Shaping a minibinder against cysteine dioxygenase

The surface we're looking at on cysteine dioxygenase is a stretch of strands and the loops around them. It offers a binder an acidic patch, several hydrophobic side chains, and backbone groups available for hydrogen bonding.

Here is the target: METLINDLRIFTEQNFPVNKVTPYLRSLDLQKEQLEKYCYFNRDFYTRNLVHKEKGFELMVVCWSPGQKAPIHGHEGEKCWARIQKGSLQVCNYKEISSDPMNLDLVDRVLAKKGYLDGPADIHSVENISNDIAVSLHVYASPFDSCDIYDMETGVKNRIQLQYHSMFGKLC

And here is the 79-residue minibinder we began with: SKKDREQFEENFEKLAKVMKKIYDAVMKRARAAGGLSEAGKKAKAMKTVARKLILYPFQREKELREEFLEKFEKYLKEN

Predicted starting complex, target first:
Amino acid sequence: METLINDLRIFTEQNFPVNKVTPYLRSLDLQKEQLEKYCYFNRDFYTRNLVHKEKGFELMVVCWSPGQKAPIHGHEGEKCWARIQKGSLQVCNYKEISSDPMNLDLVDRVLAKKGYLDGPADIHSVENISNDIAVSLHVYASPFDSCDIYDMETGVKNRIQLQYHSMFGKLC
Amino acid sequence: SKKDREQFEENFEKLAKVMKKIYDAVMKRARAAGGLSEAGKKAKAMKTVARKLILYPFQREKELREEFLEKFEKYLKEN
């Protein structure tokens, strides 16, 4: 993890250039042992497990038991990448056409497997539609602690505070 | 846990406001569609809130989610 954190500091100084960051993250070769202390699974919900946070970026591991999903949400205009480390996740990316009435266009839908890189993402949903666990690594080019959730069924857009399930390998 | 209880109490009204928007949207659509009693529309709206509550990462424990729903019904009467 130390090498990755140092490289993200370099990208921070360059304002996270997409043409450099995306290939770097796509080629990333993290070992299982580097991730496992951050991997916590919950029966009812997916977990956000903070690895490292500083002013310029946030690094996080997300764990998905079968059937768990993150609803359609935004990233506050920040560049966000998600790399699949284990299992598979269905990733849907959207473009907001209008806010009131809510109108989102589905731009892309992928069954993402180990090694797939989603990003830079804006409005997306993520779901573990498999019968196995999944793990993803997330890089945010700037930390944020709240986001918008888009509910297409009801047309309601809400703002929520984000919470960590664990921090630095320890349950909150 | 004690920390989860404290966060629940501090954040109840914020989450209730969020879920009230969902509740009201379901009620509005159900009233426009017709065919259900007022009690039936409220039951449908509460069922929708209960189903969607798990998607919001505020509530870690099943017991707190169940307690939220009980308090939310009272919140709706008062608001």

Every structure and every effect on binding you'll hear about was computed by a prediction model, not measured.

At the outset, the binder's first helix laid V18 and K21 against target N158, and I22 against target V156, while R29 reached the backbone of target E153. On the second helix, R51 and K52 made salt bridges to the target's acidic patch, D151 and E153, and L55 rested on target P71. The following loop put Y56 against target I149 and I160, and R60 against target F45. Each round made a few swaps in the best binder so far, which I'll call the working design.

1. The binder bearing V18->Q and Q59->M was predicted to engage the target far more tightly than the starting design. On the first helix, Q18 kept valine's packing and main-chain hydrogen bond with target N158, and added a hydrogen bond to the backbone of target R159, something a valine side chain cannot do. M59, in the loop, found no steady partner, so glutamine seemed the likelier contributor. Binder I54 and R65 lost hold of target D44. Both swaps were carried forward.

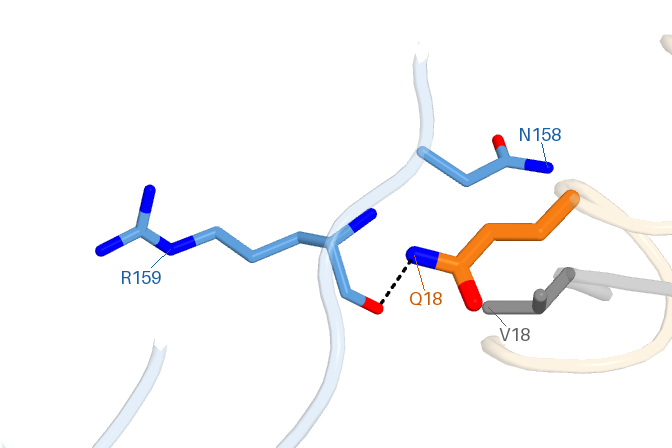
V18->Q beside target N158 and R159, with the old side chain gray, the new one orange and target residues blue. Dashes in these pictures mark polar contacts in a single prediction; the text goes by what most predictions agree on, which may be fewer bonds.

2. Predicted affinity after M19->Y and T48->I stood far below that of the working design. M19, on the first helix, had only grazed target N158, as T48 on the second had grazed target E153 and T154. The variant could not be placed with confidence, and those faint contacts didn't explain why.

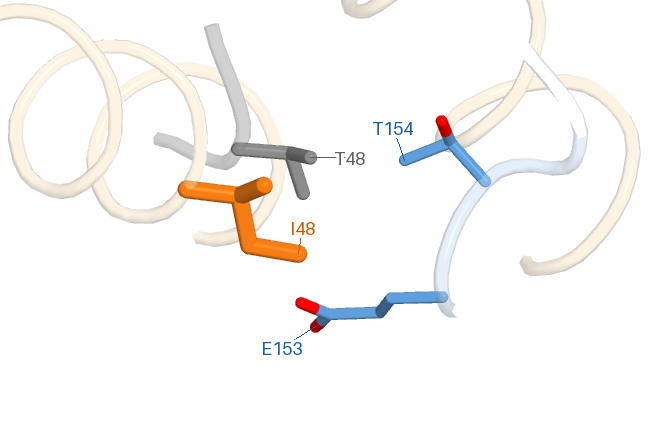
T48->I beside target E153 and T154.

3. Next came Q18->V with I54->M: a far looser binder, by prediction, with no reliable position on the target. Returning to valine removed the amide that had reached the backbone of target R159, which plausibly hurt. I54, on the second helix, had no steady contact by then, but its swap may also have contributed.

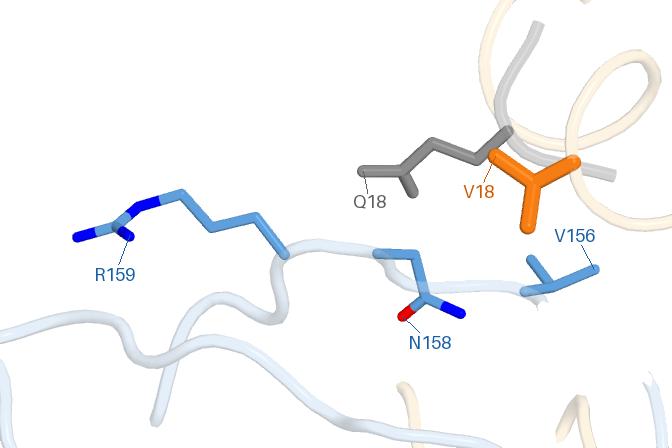
Q18->V beside target V156, N158 and R159.

4. Where I22->L, K52->G and R60->G were made, computed affinity fell steeply, and no dependable complex emerged. The glycines removed K52's salt bridges to target D151 and E153 and R60's packing against target F45, while leucine reshaped the side chain facing target V156. Glycine also tends to loosen a helix, so several causes were possible.

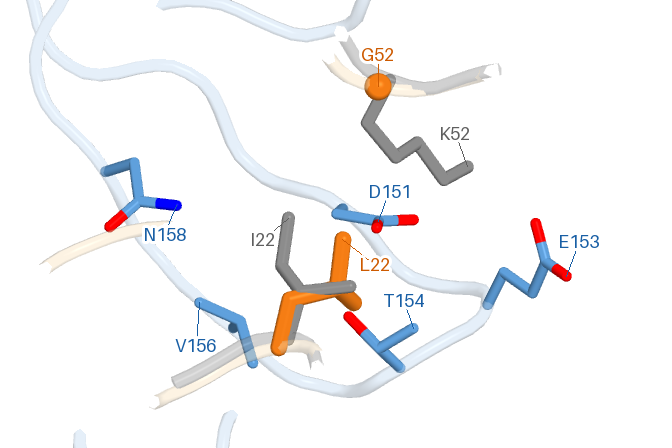
I22->L and K52->G, laid onto the earlier pose, with target D151, E153, T154, V156 and N158.

5. Think of K21->R with Y56->Q as roughly neutral for predicted binding. R21 still met target V156 and the K157 backbone, but lost the hydrogen bond to N158, which binder Q18 also let go. In the loop, Q56 gave up target I149, stayed against I160, and hydrogen-bonded to the backbone of R159 and Q161. With further contacts from binder D4, R29 and P57, the gains may have balanced the losses. The working design stayed as it was.

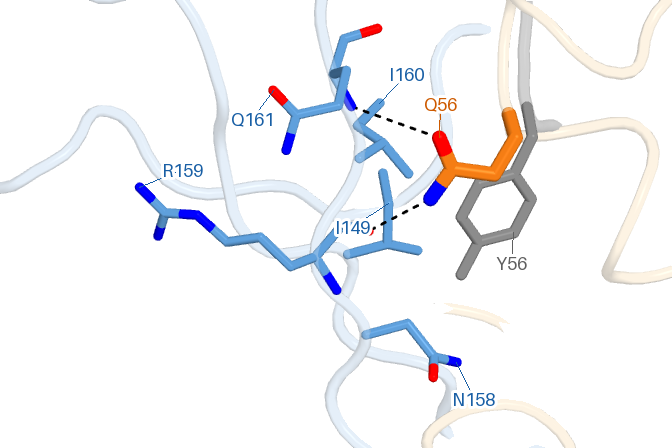
Y56->Q among target I149, N158, R159, I160 and Q161.

6. The binder bearing R51->F and R60->N was expected to hold the target far less tightly than the working design, and its placement was uncertain. Phenylalanine could not replace R51's salt bridge to target E153, and asparagine offered much less reach toward target F45. Either loss might have been responsible.

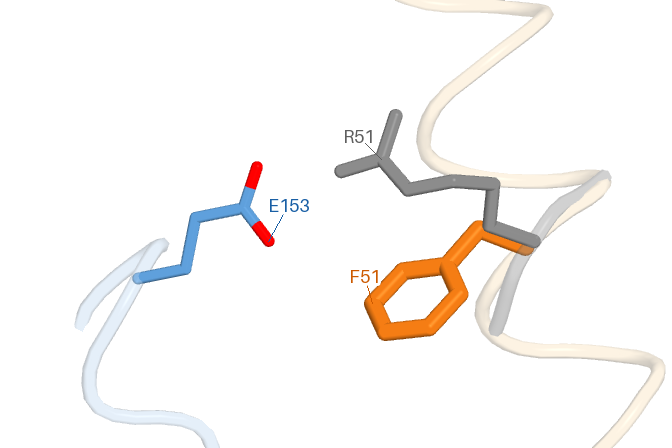
R51->F, laid onto the earlier pose, with target E153.

7. Modelled affinity after Q18->K, R29->V and F58->Y stood far beneath the working design's, with no trustworthy arrangement to inspect. Q18 and R29 had hydrogen-bonded to the target backbone at R159 and E153, whereas F58 had merely brushed target Q163. That made the first-helix swaps the more natural suspects.

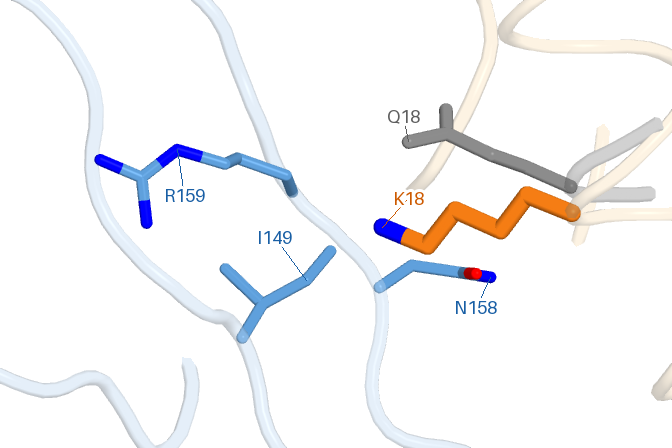
Q18->K, laid onto the earlier pose, with target I149, N158 and R159.

8. Then came K21->H with Y56->F: much looser, according to the model. The shorter H21 lost lysine's hydrogen bonds to target K157 and N158 and scarcely reached V156. F56 kept target I160 but lost I149, and binder Q18 came away from target N158. New contacts from binder Q7 and R29 apparently did not compensate.

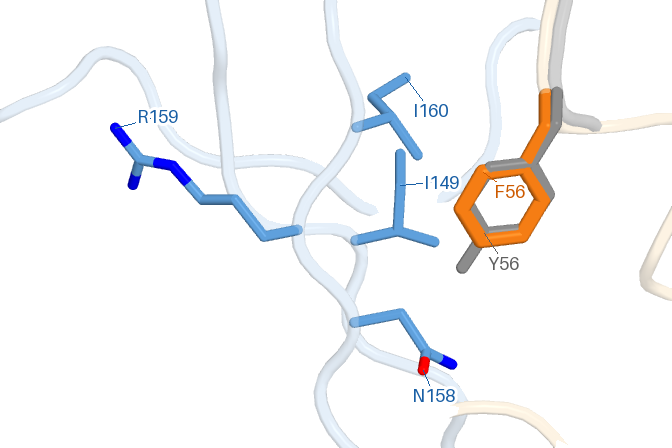
Y56->F among target I149, N158, R159 and I160.

9. Where I22->V, K52->R and P57->Q were made, predicted affinity dropped sharply, and the binder's position became doubtful. Valine shortened the side chain lying on target V156, and arginine kept the charge facing target D151 and E153 but changed its shape. Losing P57, which had rested on target I160 and Q163, may also have slackened the loop.

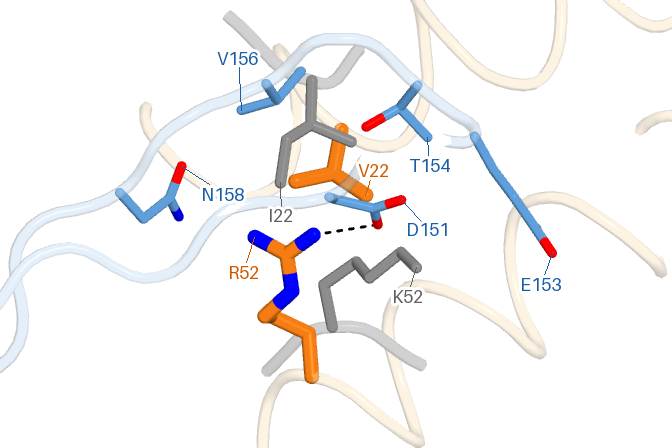
K52->R and I22->V with target D151, E153, T154, V156 and N158.

10. Think of K52->G with R60->S as a large downgrade to modelled binding. As in round 4, small residues replaced the long side chains that had met the target's acidic patch and F45, and no convincing complex formed. Since both positions changed together again, their effects couldn't be separated. We still had the working design from round 1.

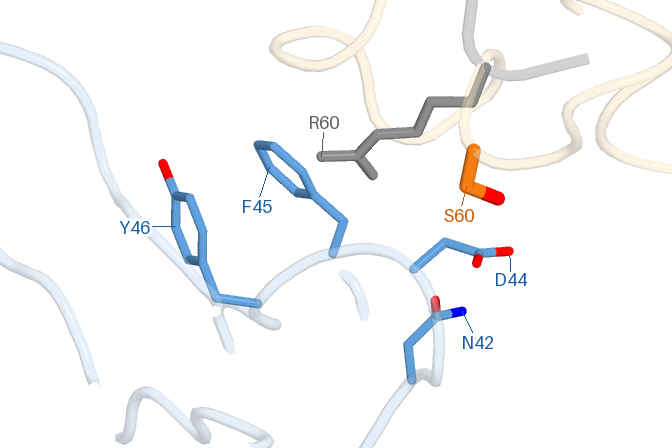
R60->S near target N42, D44, F45 and Y46.

11. The binder bearing I22->Y and L55->N was predicted to engage the target more tightly than the working design. Isoleucine had packed against target V156; tyrosine spread across D151, T154, V156 and N158 and hydrogen-bonded to N158. A broad ring with a polar tip plausibly suited this mixed surface, though it wasn't tested alone. N55 stayed on target P71, while binder K52 lost its bridge to target E153. Both swaps were kept.

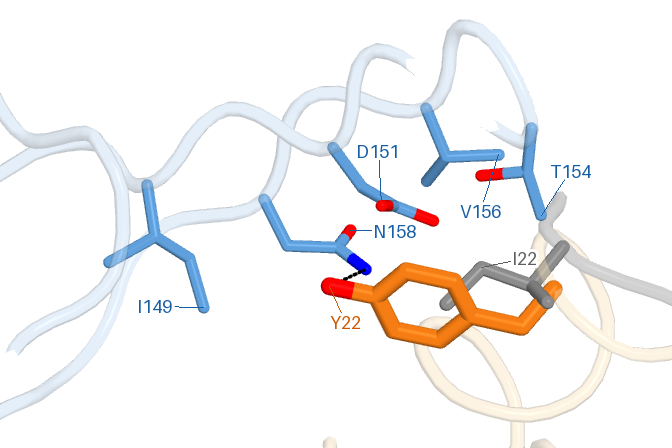
I22->Y among target I149, D151, T154, V156 and N158.

12. Computed affinity after K52->F and F58->Y stood below that of the new working design. F52 still lay against target D151 but offered its charge no partner, and binder Y22 lost its packing there too. Y58, like the phenylalanine before it, hardly met target Q163, so the trouble probably lay around D151.

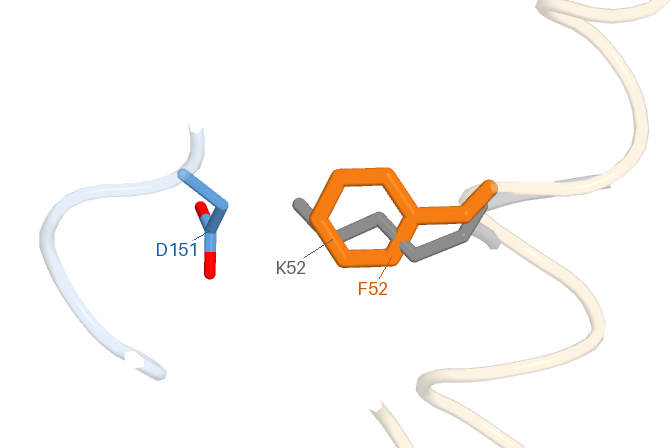
K52->F beside target D151.

13. Now take V26->F with N55->S: far looser, in the prediction. On the first helix, V26 had just brushed target T154, and phenylalanine found no steady contact at all. The smaller S55 only skimmed target P71, where asparagine had packed, and binder Y22 slipped off target D151. Thinner packing may have been the cost.

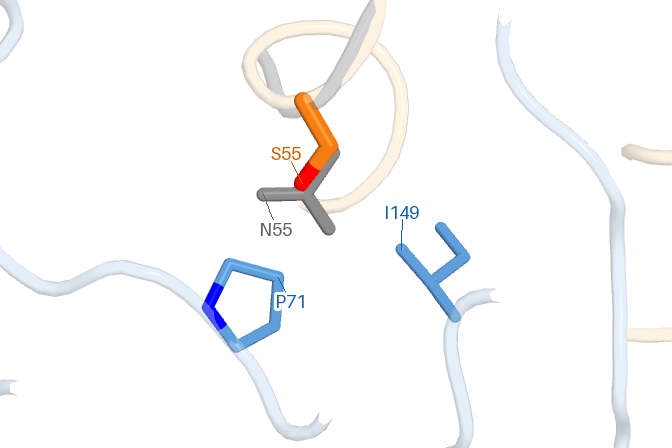
N55->S beside target P71 and I149.

14. Where K21->W, P57->T and R60->Y were made, expected affinity plunged, leaving no credible binding geometry. Tryptophan was unlikely to reproduce lysine's hydrogen bonds to target K157 and N158. The loop also changed where it had leaned on target Q163 and F45, so I can't single out one swap.

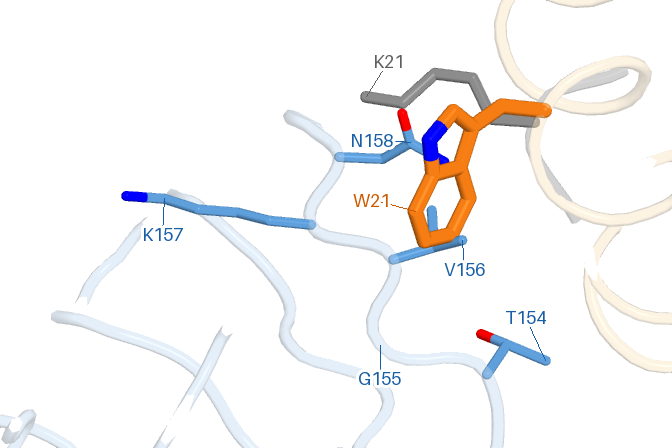
K21->W, laid onto the earlier pose, with target T154, G155, V156, K157 and N158.

15. Think of Q18->N, Y22->T and F58->E as a major downgrade to predicted binding. N18 preserved glutamine's contacts, and E58 remained at the fringe near target Q163. T22, however, made only glancing contact with target T154, V156 and N158. The missing ring was the likeliest explanation, and added contacts from binder K52 and Y56 did not rescue the variant.

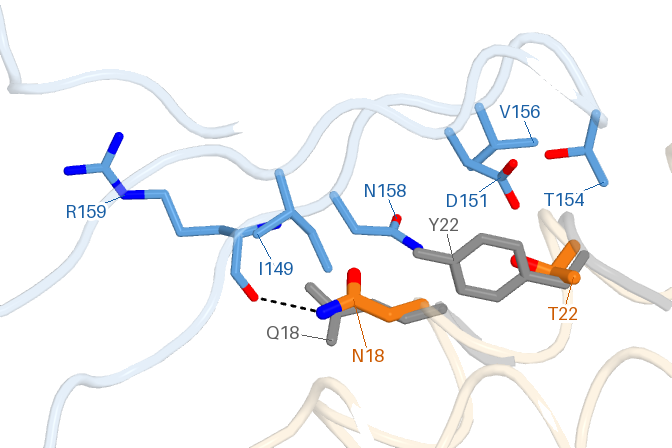
Y22->T and Q18->N with target I149, D151, T154, V156, N158 and R159.

16. The binder bearing V26->P and N55->L was modelled as gripping far less tightly than the working design, and could not be seated reliably. Leucine at 55 had already packed against target P71 in earlier designs. Suspicion therefore fell on proline, which interrupts backbone hydrogen bonding and may have bent the first helix.

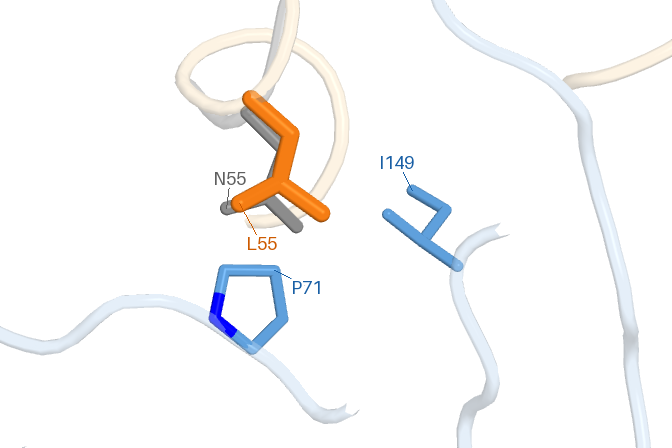
N55->L, laid onto the earlier pose, with target P71 and I149.

17. Predicted affinity after Q18->M, K21->R and N55->Y stood below the working design's. R21 retained lysine's contacts this time, and Y55 still rested on target P71. M18 held on to target N158 but, lacking an amide, lost the hydrogen bond to the R159 backbone. That loss offered the simplest reading, and it agreed with round 1.

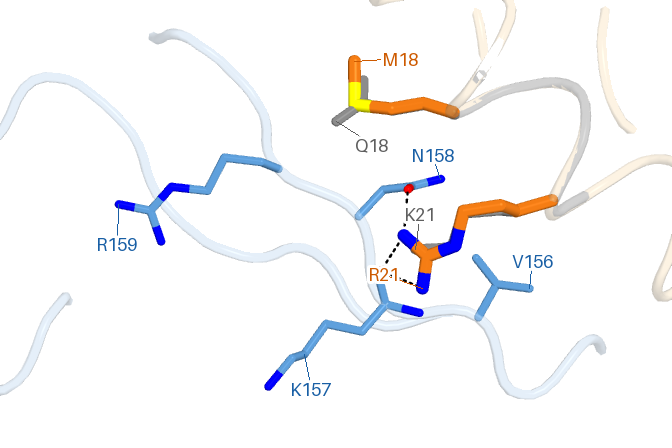
K21->R and Q18->M with target V156, K157, N158 and R159.

18. Where K3->R, Q7->I and K52->N were made, computed affinity climbed. R3 and I7, early in the first helix, only skirted the target around Q163. N52 replaced lysine's salt bridge to target D151 with a hydrogen bond, and binder R51 now bridged to D151 as well as E153. Binder D4 also bonded to target Q163, and binder Y56 regained target I149. Perhaps the shorter asparagine made room for R51, although no swap was isolated. All three were carried forward.

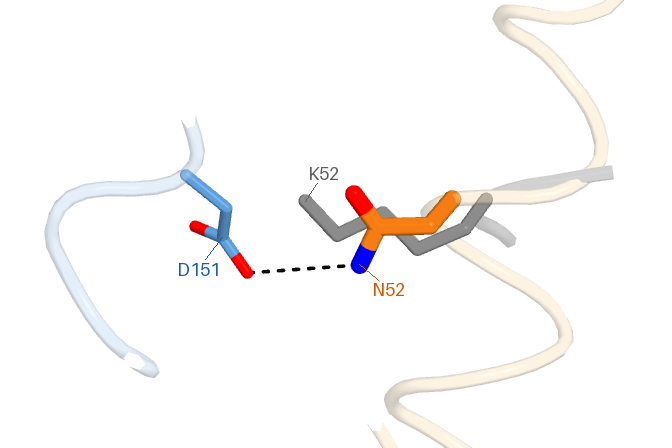
K52->N beside target D151.

That gave us the best design overall, predicted to bind far better than the start. It carried K3->R, Q7->I, V18->Q, I22->Y, K52->N, L55->N and Q59->M.

Here is its sequence: SKRDREIFEENFEKLAKQMKKYYDAVMKRARAAGGLSEAGKKAKAMKTVARNLINYPFMREKELREEFLEKFEKYLKEN

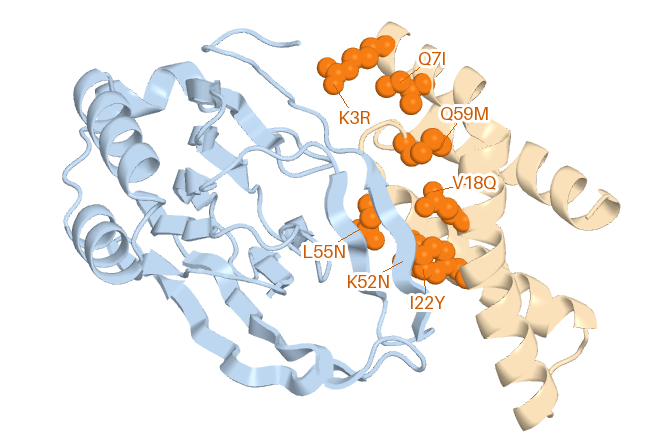
The whole final complex, with the target pale blue, the binder pale orange and side chains that differ from the start as orange spheres.

So what did this target want? Along its stretch from T154 to R159, the predictions favored side chains that both packed and hydrogen-bonded: glutamine at binder position 18, lysine at 21 and tyrosine at 22. At the acidic patch they favored arginine at binder 51 beside a compact polar residue at 52, with binder R29 reaching the target backbone. Around that core, the preferred binder had enough side chain at 55 to cover target P71, and a loop that laid Y56 on target I149 and I160, P57 on target L162 and Q163, and R60 on target F45.

The predictions went against binders with a nonpolar residue or lysine at 18, a ring at 21, a small residue at 22, proline or phenylalanine at 26, glycine or phenylalanine facing the acidic patch, or a shortened side chain at 60. Because the swaps always came in groups, take each of those preferences as an inference.